# Refining a minibinder against Syntaxin 17

The binder covered a long surface formed by two helical stretches of Syntaxin 17, a SNARE protein involved in autophagy. One stretch offered histidines, small nonpolar residues and arginines. The other presented a mostly hydrophobic strip with charged residues toward one end.

Target sequence: MSEDEEKVKLRRLEPAIQKFIKIVIPTDLERLRKHQINIEKYQRCRIWDKLHEEHINAGRTVQQLRSNIREIEKLCLKVRKDDLVLLKRMIDPVKEEASAATAEFLQLHLESVEELKKQFNDEETLLQPPLTRSMTVGGLN

Starting binder, 66 residues: MSRPRRLSRRSLRKSFEMLDYAQALKDRGMPPDEAEAAFVRRFGPEARNPDLFGAVFFQLLVIELR

Computed backbone of the complex, before any changes:
């Protein structure tokens, strides 16, 4: 009785759920995709300050995406048991897309950091003072 | 050309140190709450500095592990 009284039919919450599925989450995903495109560009062009800033902004977008997924999950808790299977079918595609986008961003970040480390280490070698007659701190290969 | 704000060498070295430590915690399979406590203990206030991508990436790692 009280548990059923606290819960509502999916139809009552459907406008809010559709806003997340059709607008809010897709907006976050599009923003993250733009960050990933910029990360690839700034890495290729070696614009390190912009690359760093873009990684920060992408991280904030991922956090917003995860917060919006948690809001959908809160809505699921309000829906009657009879509607939960249908509700999960509505939501699962966007949840899987958000999870995949997060994993893709983390992998892109790791790859970007490895390239940044390489450039940083190469610069360290060139910045070492010459010891004697060599004007270059030529790397030993 | 103007000199926009650039990553300092100390800032970059710190972020690389953070990422290496974060990866080691992940490789050990440390639970997320324990990993966060260890990371904060190791790096202090810098563990949540939004201007260090090492700190930002660690937060994403912790969230992803959950």
């Amino acid at each position: 009785m009280s548990e059923d009284e606290e819960k509502v039919k999916l139809r009552r919450l459907e406008p809010a759920i559709q806003k997340f599925i059709k607008i809010v989450i897709p907006t976050d995903l599009e923003r993250l995709r733009k960050h990933q495109i910029n990360i690839e560009k700034y890495q290729r062009c070696r614009i390190w300050d912009k690359l760093h800033e873009e990684h920060i902004n992408a991280g904030r977008t991922v956090q917003q995406l995860r917060s919006n997924i948690r809001e959908i999950e809160k809505l699921c808790l309000k829906v009657r048991k009879d509607d939960l299977v249908l509700l999960k079918r509505m939501i699962d595609p966007v949840k899987e897309e958000a999870s995949a986008a997060t994993a893709e961003f983390l992998q892109l970040h790791l790859e970007s950091v490895e390239e940044l480390k390489k450039q940083f280490n190469d610069e360290e070698t060139l910045l070492q003072p010459p010891l004697t007659r060599s004007m270059t701190v030529g790397g030993l290969n | 050309m103007s000199r926009p704000r650039r990553l300092s060498r100390r800032s970059l070295r710190k972020s690389f140190e953070m990422l290496d430590y974060a990866q080691a915690l992940k490789d050990r399979g440390m639970p997320p709450d324990e990993a966060e406590a260890a990371f904060v203990r190791r790096f202090g206030p810098e563990a949540r500095n939004p201007d260090l991508f090492g700190a930002v990436f660690f937060q994403l790692l912790v969230i992803e592990l959950r």

Every structure and binding effect here is a model's prediction, presumably a fair guess, and none was measured. Each mutant was made from, and compared with, the best design so far, called the template.

## 1. F53H

F53, in the binder's third helix, lay against target H52, H109, V113 and L116, with a backbone hydrogen bond to H52. Histidine was predicted to leave binding about the same, so the template stayed. The new ring touched target H52, H55 and V113 and formed hydrogen bonds with H52 and H109, suggesting that this site could accept a more polar aromatic.

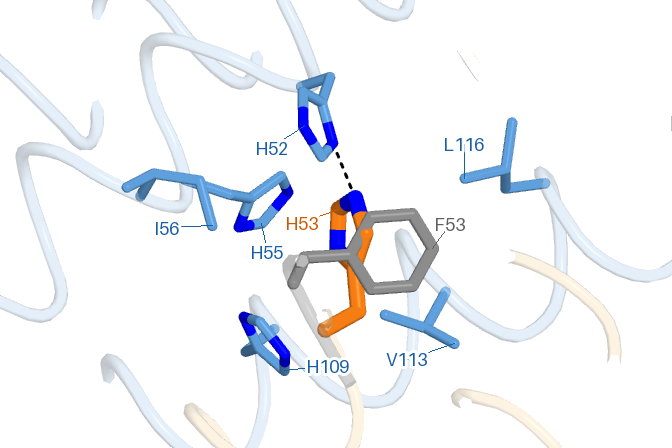
F53H, with the old side chain in gray, the new one in orange, and target residues including H52, H55, H109 and V113 in blue. In every panel, a dashed line is a polar contact in that particular model; only those that persist from model to model count as bonds in the text.

## 2. R5Q

R5, in the binder's opening loop, only grazed target D49. Expected affinity was essentially unchanged with glutamine, and the mutation was not kept. Q5 found no lasting partner, but there had probably been little to lose.

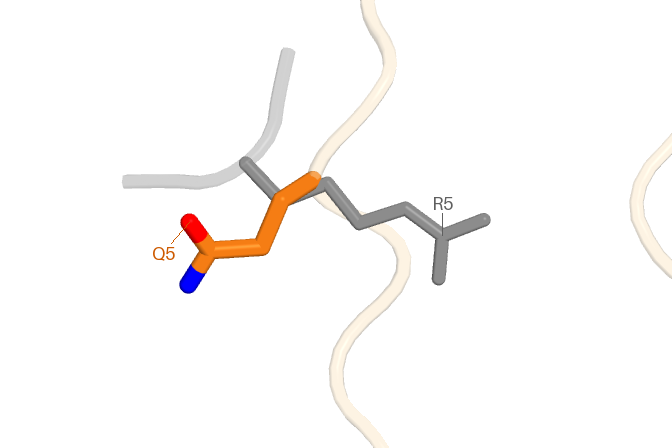
R5Q, with the old binder overlaid on the new pose and no target residue close enough to draw.

## 3. R9N

R9, in the binder's first helix, rested on target F120 and E124 and formed salt bridges with E123 and E124. Asparagine made no clear difference to predicted binding and was set aside. N9 retained only the F120 contact, while binder E64 gained one with target A103. The salt bridges apparently added little, as is common for charge pairs exposed to water.

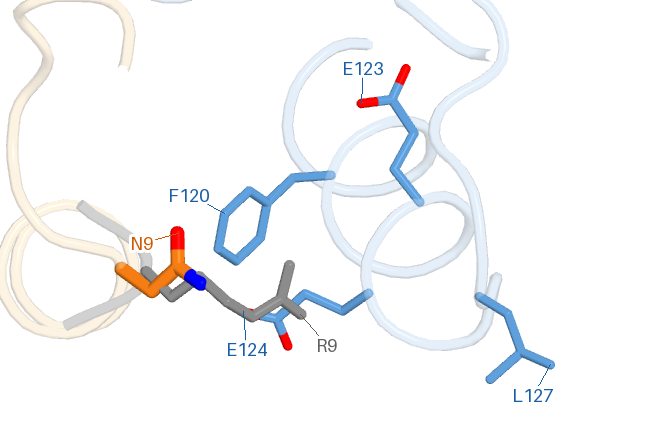
R9N beside target F120, E123 and E124.

## 4. I63Q

I63, in the loop after the binder's third helix, leaned on target R66. The glutamine mutant was expected to bind about as well as the template, which remained in place. Q63 hardly reached R66, so close packing from this position seemed dispensable.

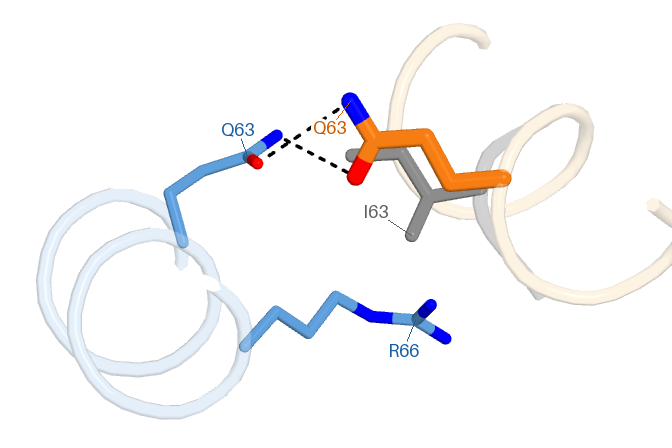
I63Q with target Q63 and R66.

## 5. F16W

F16, in the binder's first helix, sat among target V113, L116, K117 and F120. Tryptophan was predicted to diminish binding and was not adopted. The mutant could not be placed reliably on the target, leaving its contacts unknown. The larger double ring may have been too bulky for the site.

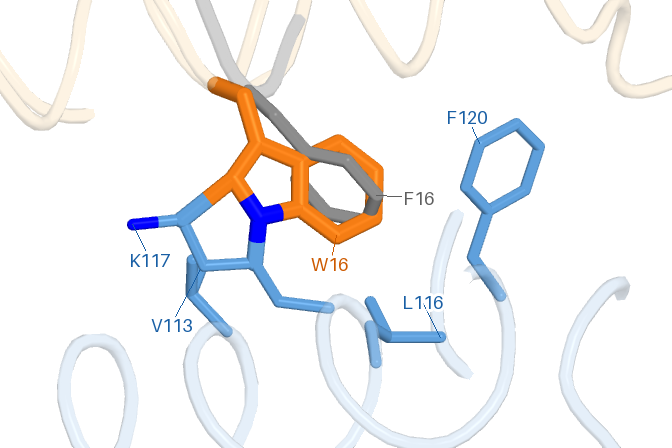
F16W with target V113, L116, K117 and F120.

## 6. L60V

L60, in the binder's third helix, packed against target V62 and F105. Valine was expected to enhance affinity, and this mutant became the template. V60 made only glancing contact with target V62, R66, T102 and L106, so its own contacts did not explain the gain. Possibly a shorter side chain let the helix settle more comfortably.

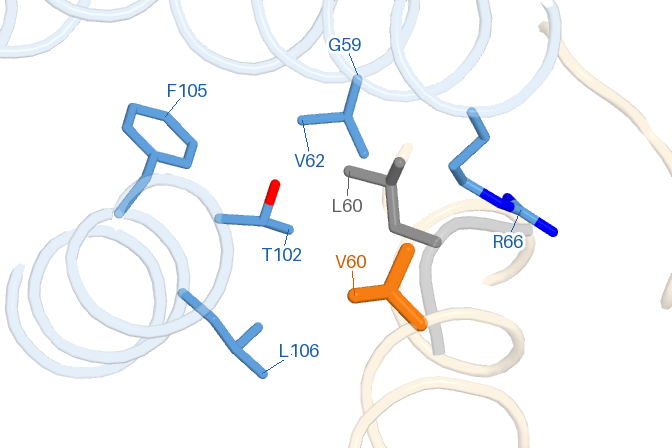
L60V amid target V62, R66, T102, F105 and L106.

## 7. L19E

L19, in the binder's first helix, touched target V113. Glutamate was predicted to boost binding and joined L60V in the template. E19 lay against target H109 and hydrogen-bonded to it. Backbone hydrogen bonds also appeared between binder P50 and target R60 and between binder V56 and target Q63, while binder R9 lost its salt bridge to target E124. A carboxylate is a good acceptor for a histidine NH, and that pairing plausibly outweighed the lost hydrophobic contact.

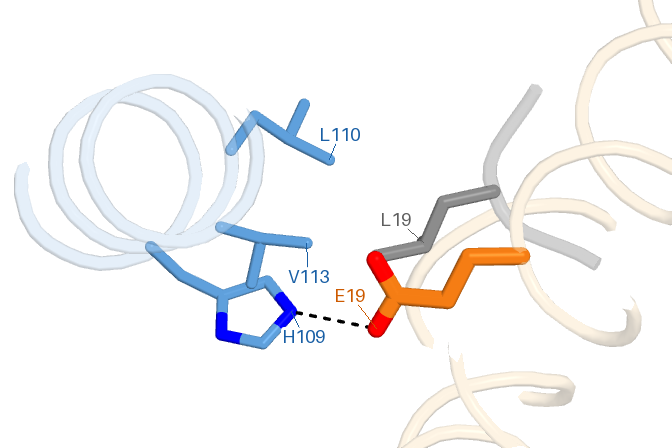
L19E near target H109, L110 and V113.

## 8. F57T

In the template, F57 of the binder's third helix contacted target H55, G59, F105 and H109. Threonine was expected to reduce affinity sharply and was discarded. T57 touched only H109, with a hydrogen bond. The binder shifted and lost its backbone hydrogen bonds to target R60 and Q63. A small polar side chain probably could not replace the broad nonpolar surface of the ring.

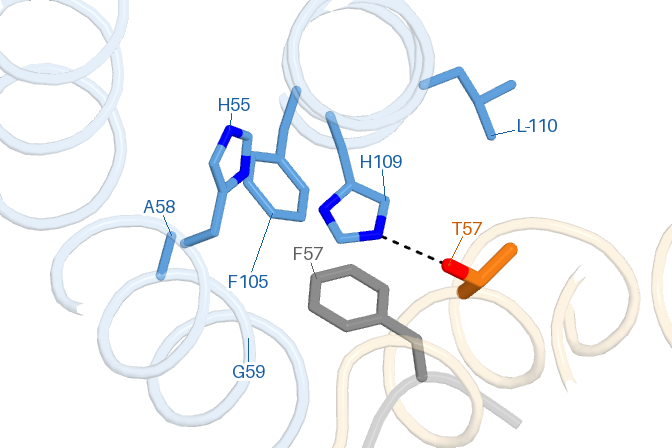
F57T with target H55, G59, F105 and H109.

## 9. L7I

L7, in the binder's opening loop, rested against target H52. Predicted binding held steady with isoleucine, and the template was retained. I7 made the same contact, and binder R9 regained its salt bridge to target E124. The two isomers seemed interchangeable here, and that salt bridge again appeared to count for little.

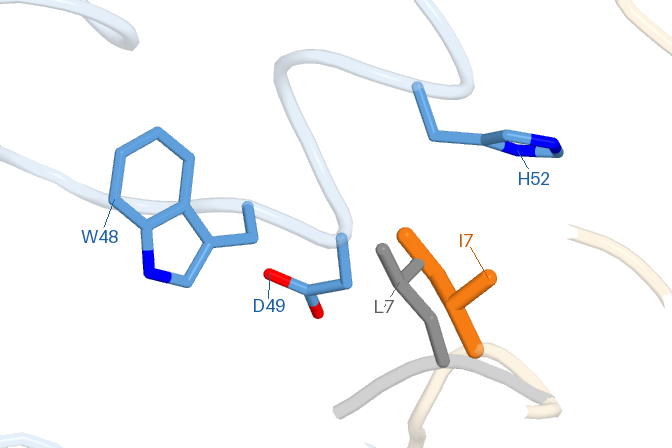
L7I beside target W48, D49 and H52.

## 10. S2E

S2, near the binder's N terminus, brushed target S134. Glutamate had no appreciable effect on expected affinity and was not carried forward. E2 made no stable contact with the target, so its charge probably faced solvent.

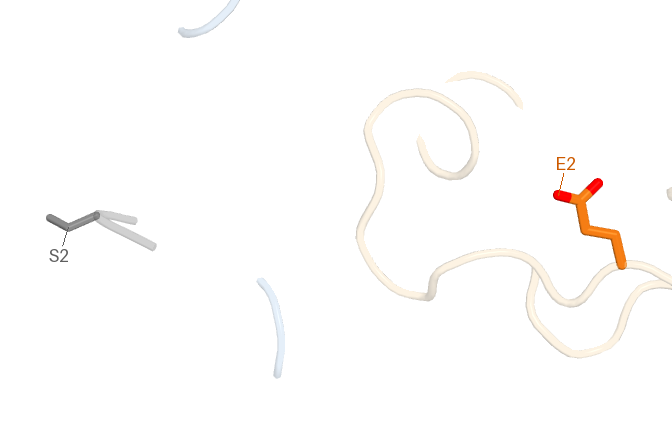
S2E, with the old binder superimposed on the new pose and no target residue within drawing range.

## 11. L65F

L65, in the binder's C-terminal loop, lay against target R66. Phenylalanine was predicted to diminish binding greatly, so leucine stayed. F65 contacted target S99 instead, and the binder moved, giving up the backbone hydrogen bonds to target R60 and Q63. Accommodating the larger ring may have pulled the rest of the interface out of register.

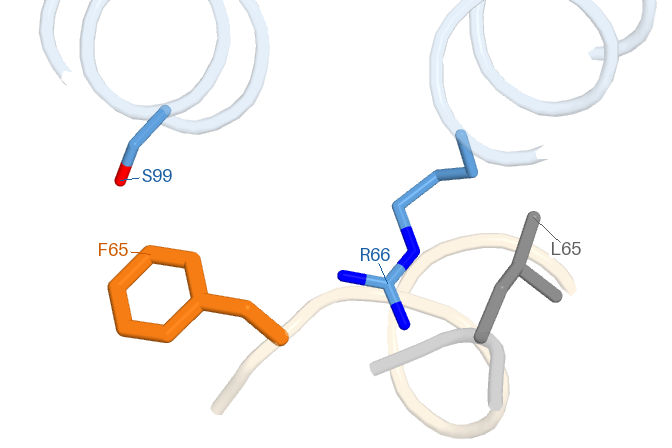
L65F with target R66 and S99, the old binder overlaid on the new pose.

## 12. R3H

R3, in the binder's opening loop, formed a salt bridge with target D49. With histidine, affinity was expected to be much the same, and the template did not change. H3 had no persistent target contact, suggesting that the charge pair had contributed little.

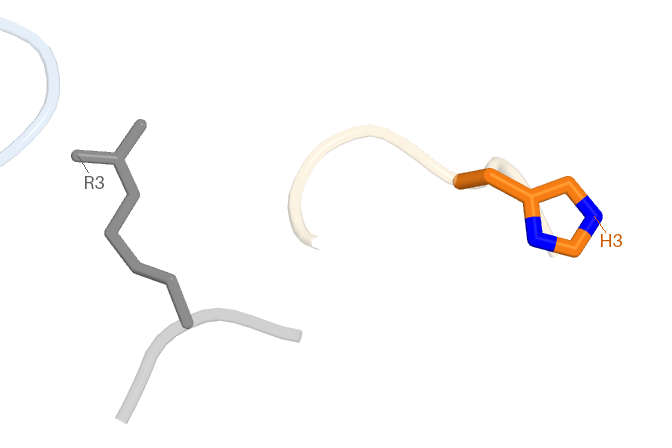
R3H, with the old binder aligned to the new pose and no target residue near enough to show.

## 13. F57E

Binder F57 spanned target H55, G59, F105 and H109 from the third helix. Mutation to glutamate was expected to reduce affinity severely and was dropped. No dependable binding arrangement emerged. A likely reason was the cost of stripping water from a charge at this site, together with the loss of nonpolar packing.

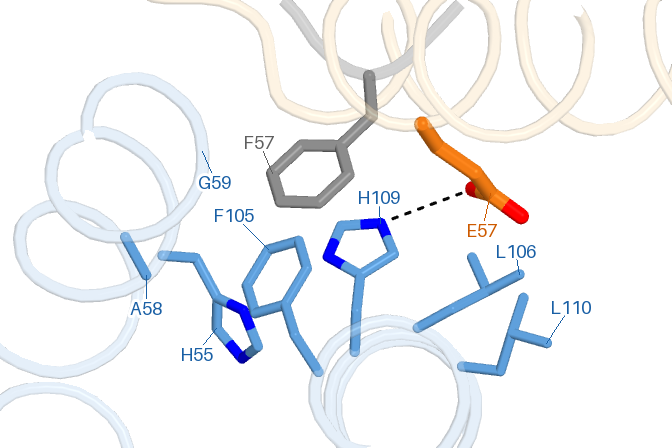
F57E among target H55, G59, F105 and H109.

## 14. F16M

The ring of binder F16 nestled against target V113, L116, K117 and F120. Methionine was predicted to diminish binding by a wide margin, and phenylalanine was retained. The mutant's position on the target was too uncertain to interpret. Together with the tryptophan result, this suggested that the site favored the size and shape of a phenyl ring over hydrophobicity alone.

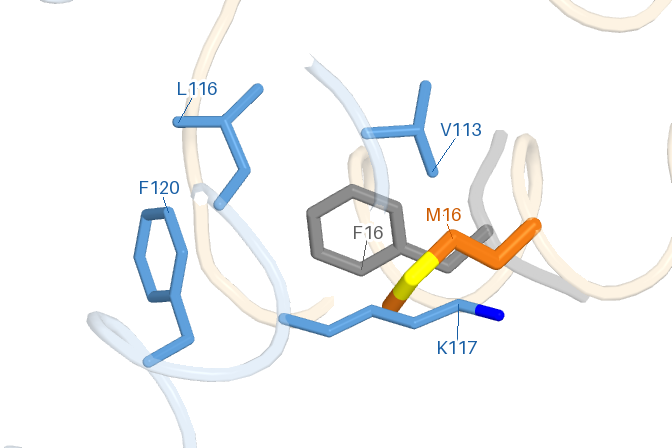
F16M beside target V113, L116, K117 and F120.

## 15. F57L

Binder F57 still lay against target H55, G59, F105 and H109. Leucine was expected to enhance affinity and entered the template alongside L19E and L60V. L57 kept the G59, F105 and H109 contacts and exchanged target H55 for V62. As the binder shifted, its L12, F53 and V60 gained contacts with target H52, H55 and R66, respectively. Leucine probably preserved the nonpolar packing that threonine and glutamate could not, while allowing a closer fit than phenylalanine.

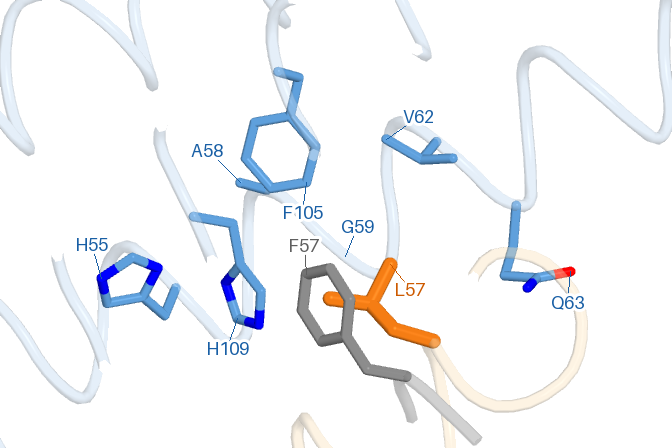
F57L with target H55, G59, V62, F105 and H109.

## 16. F53L

F53, in the binder's third helix, now contacted target H52, H55, I56, H109 and V113. Leucine was predicted to diminish binding strongly and was rejected. L53 kept all those partners except V113, but the binder moved, and its L57, V60 and L61 lost contact with target G59, R66 and L110, respectively. Since histidine had been tolerated in an earlier template, a flat ring that reached V113 may have been what mattered.

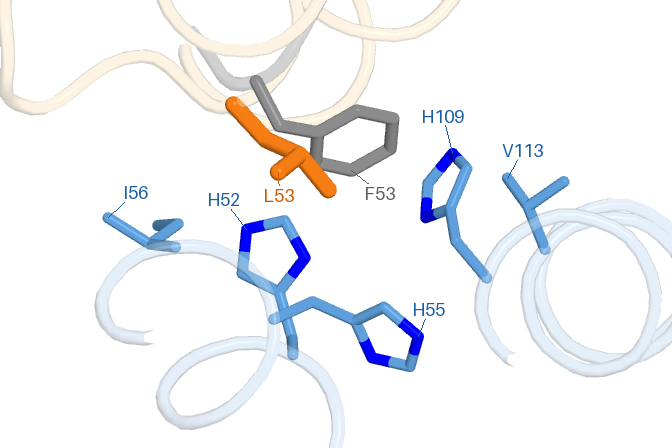
F53L amid target H52, H55, I56, H109 and V113.

## 17. V60L

V60, in the binder's third helix, sat against target R66 and L106. Restoring the original leucine was expected to reduce affinity markedly, so valine remained. L60 contacted target V62, F105 and L106, but binder E19 lost its hold on target H109, and binder P50 lost its backbone hydrogen bond to target R60. The longer side chain seemed to pack locally at the expense of interactions elsewhere, consistent with the earlier preference for valine.

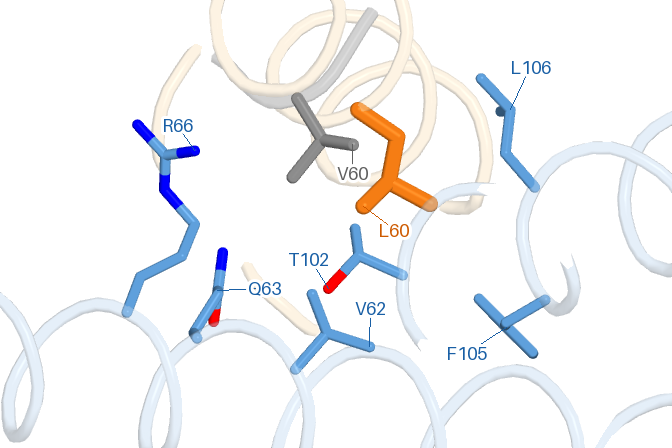
V60L near target V62, R66, F105 and L106.

## 18. R28Q

R28, in the binder's first helix, had no lasting contact with the target. Glutamine was predicted to diminish binding substantially and was not kept. Q28 had no steady partner on the target either, yet the binder shifted and lost contacts, including those of its L12 with target H52 and its P50 with target R60. Direct contacts at the mutated position did not explain this, though arginine may have supported the binder's own fold.

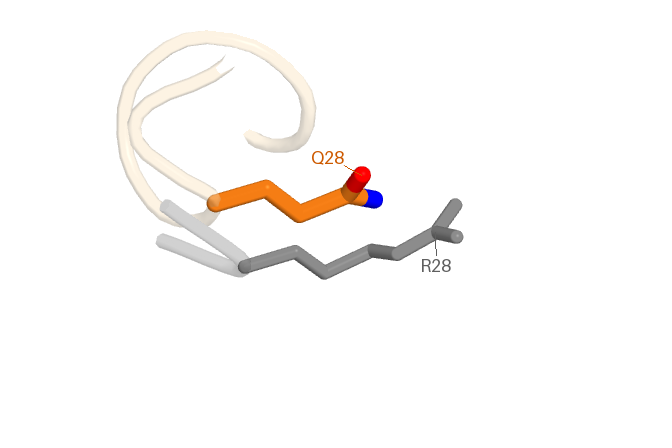
R28Q, with no target residue close enough to appear.

## 19. E19D

E19, in the binder's first helix, both packed against target H109 and hydrogen-bonded to it. Aspartate was expected to reduce affinity greatly, and glutamate stayed. D19 kept the hydrogen bond without the packing, and in the shifted complex binder F53 lost contact with target H55 and I56. Being one methylene shorter, aspartate perhaps reached the histidine only by drawing the binder out of position.

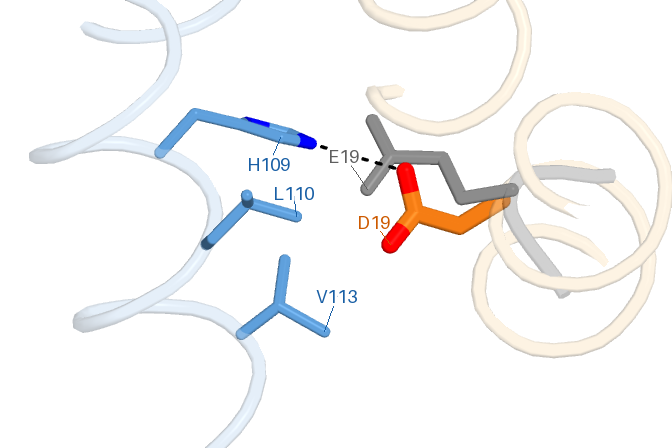
E19D beside target H109, L110 and V113.

## The final design

The best design was mutant 15, which carried L19E, F57L and L60V. Together these mutations were predicted to boost binding greatly over the starting design, and the interface was modelled with confidence.

Final binder: MSRPRRLSRRSLRKSFEMEDYAQALKDRGMPPDEAEAAFVRRFGPEARNPDLFGAVLFQVLVIELR

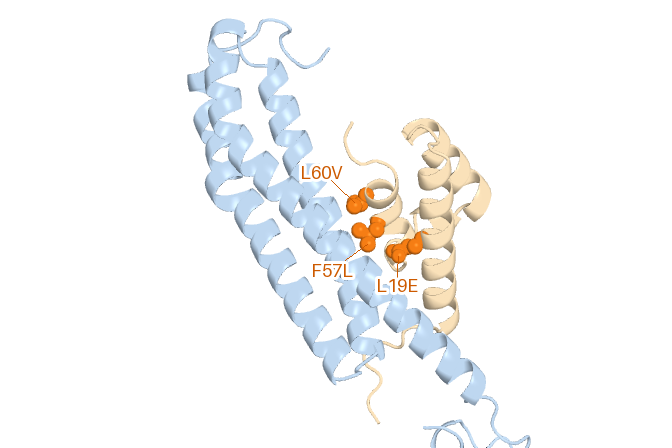
The whole final complex, with the target in pale blue, the binder in pale orange and the side chains changed by L19E, F57L and L60V as orange spheres.

## What this target wanted from a binder

The predictions favored a closely fitted, mostly nonpolar interface carried by the binder's first and third helices. In the first helix, they favored phenylalanine at 16 against target V113, L116, K117 and F120, and glutamate at 19 to reach target H109. In the third, they favored an aromatic ring at 53 near target H52 and V113, leucine at 57 against target G59, V62 and F105, and a compact valine at 60 beside target R66 and L106.

The mutations to avoid, by these predictions, were tryptophan or methionine at binder position 16, aspartate at 19, leucine at 53 or 60, and a small polar or acidic residue at 57. Binder R28 and L65 were also best left alone, although only one replacement was tried for each. The mutations tried at binder positions 2, 3, 5, 7, 9 and 63 made little difference, suggesting that peripheral salt bridges mattered much less than side-chain length and shape at the center of the interface.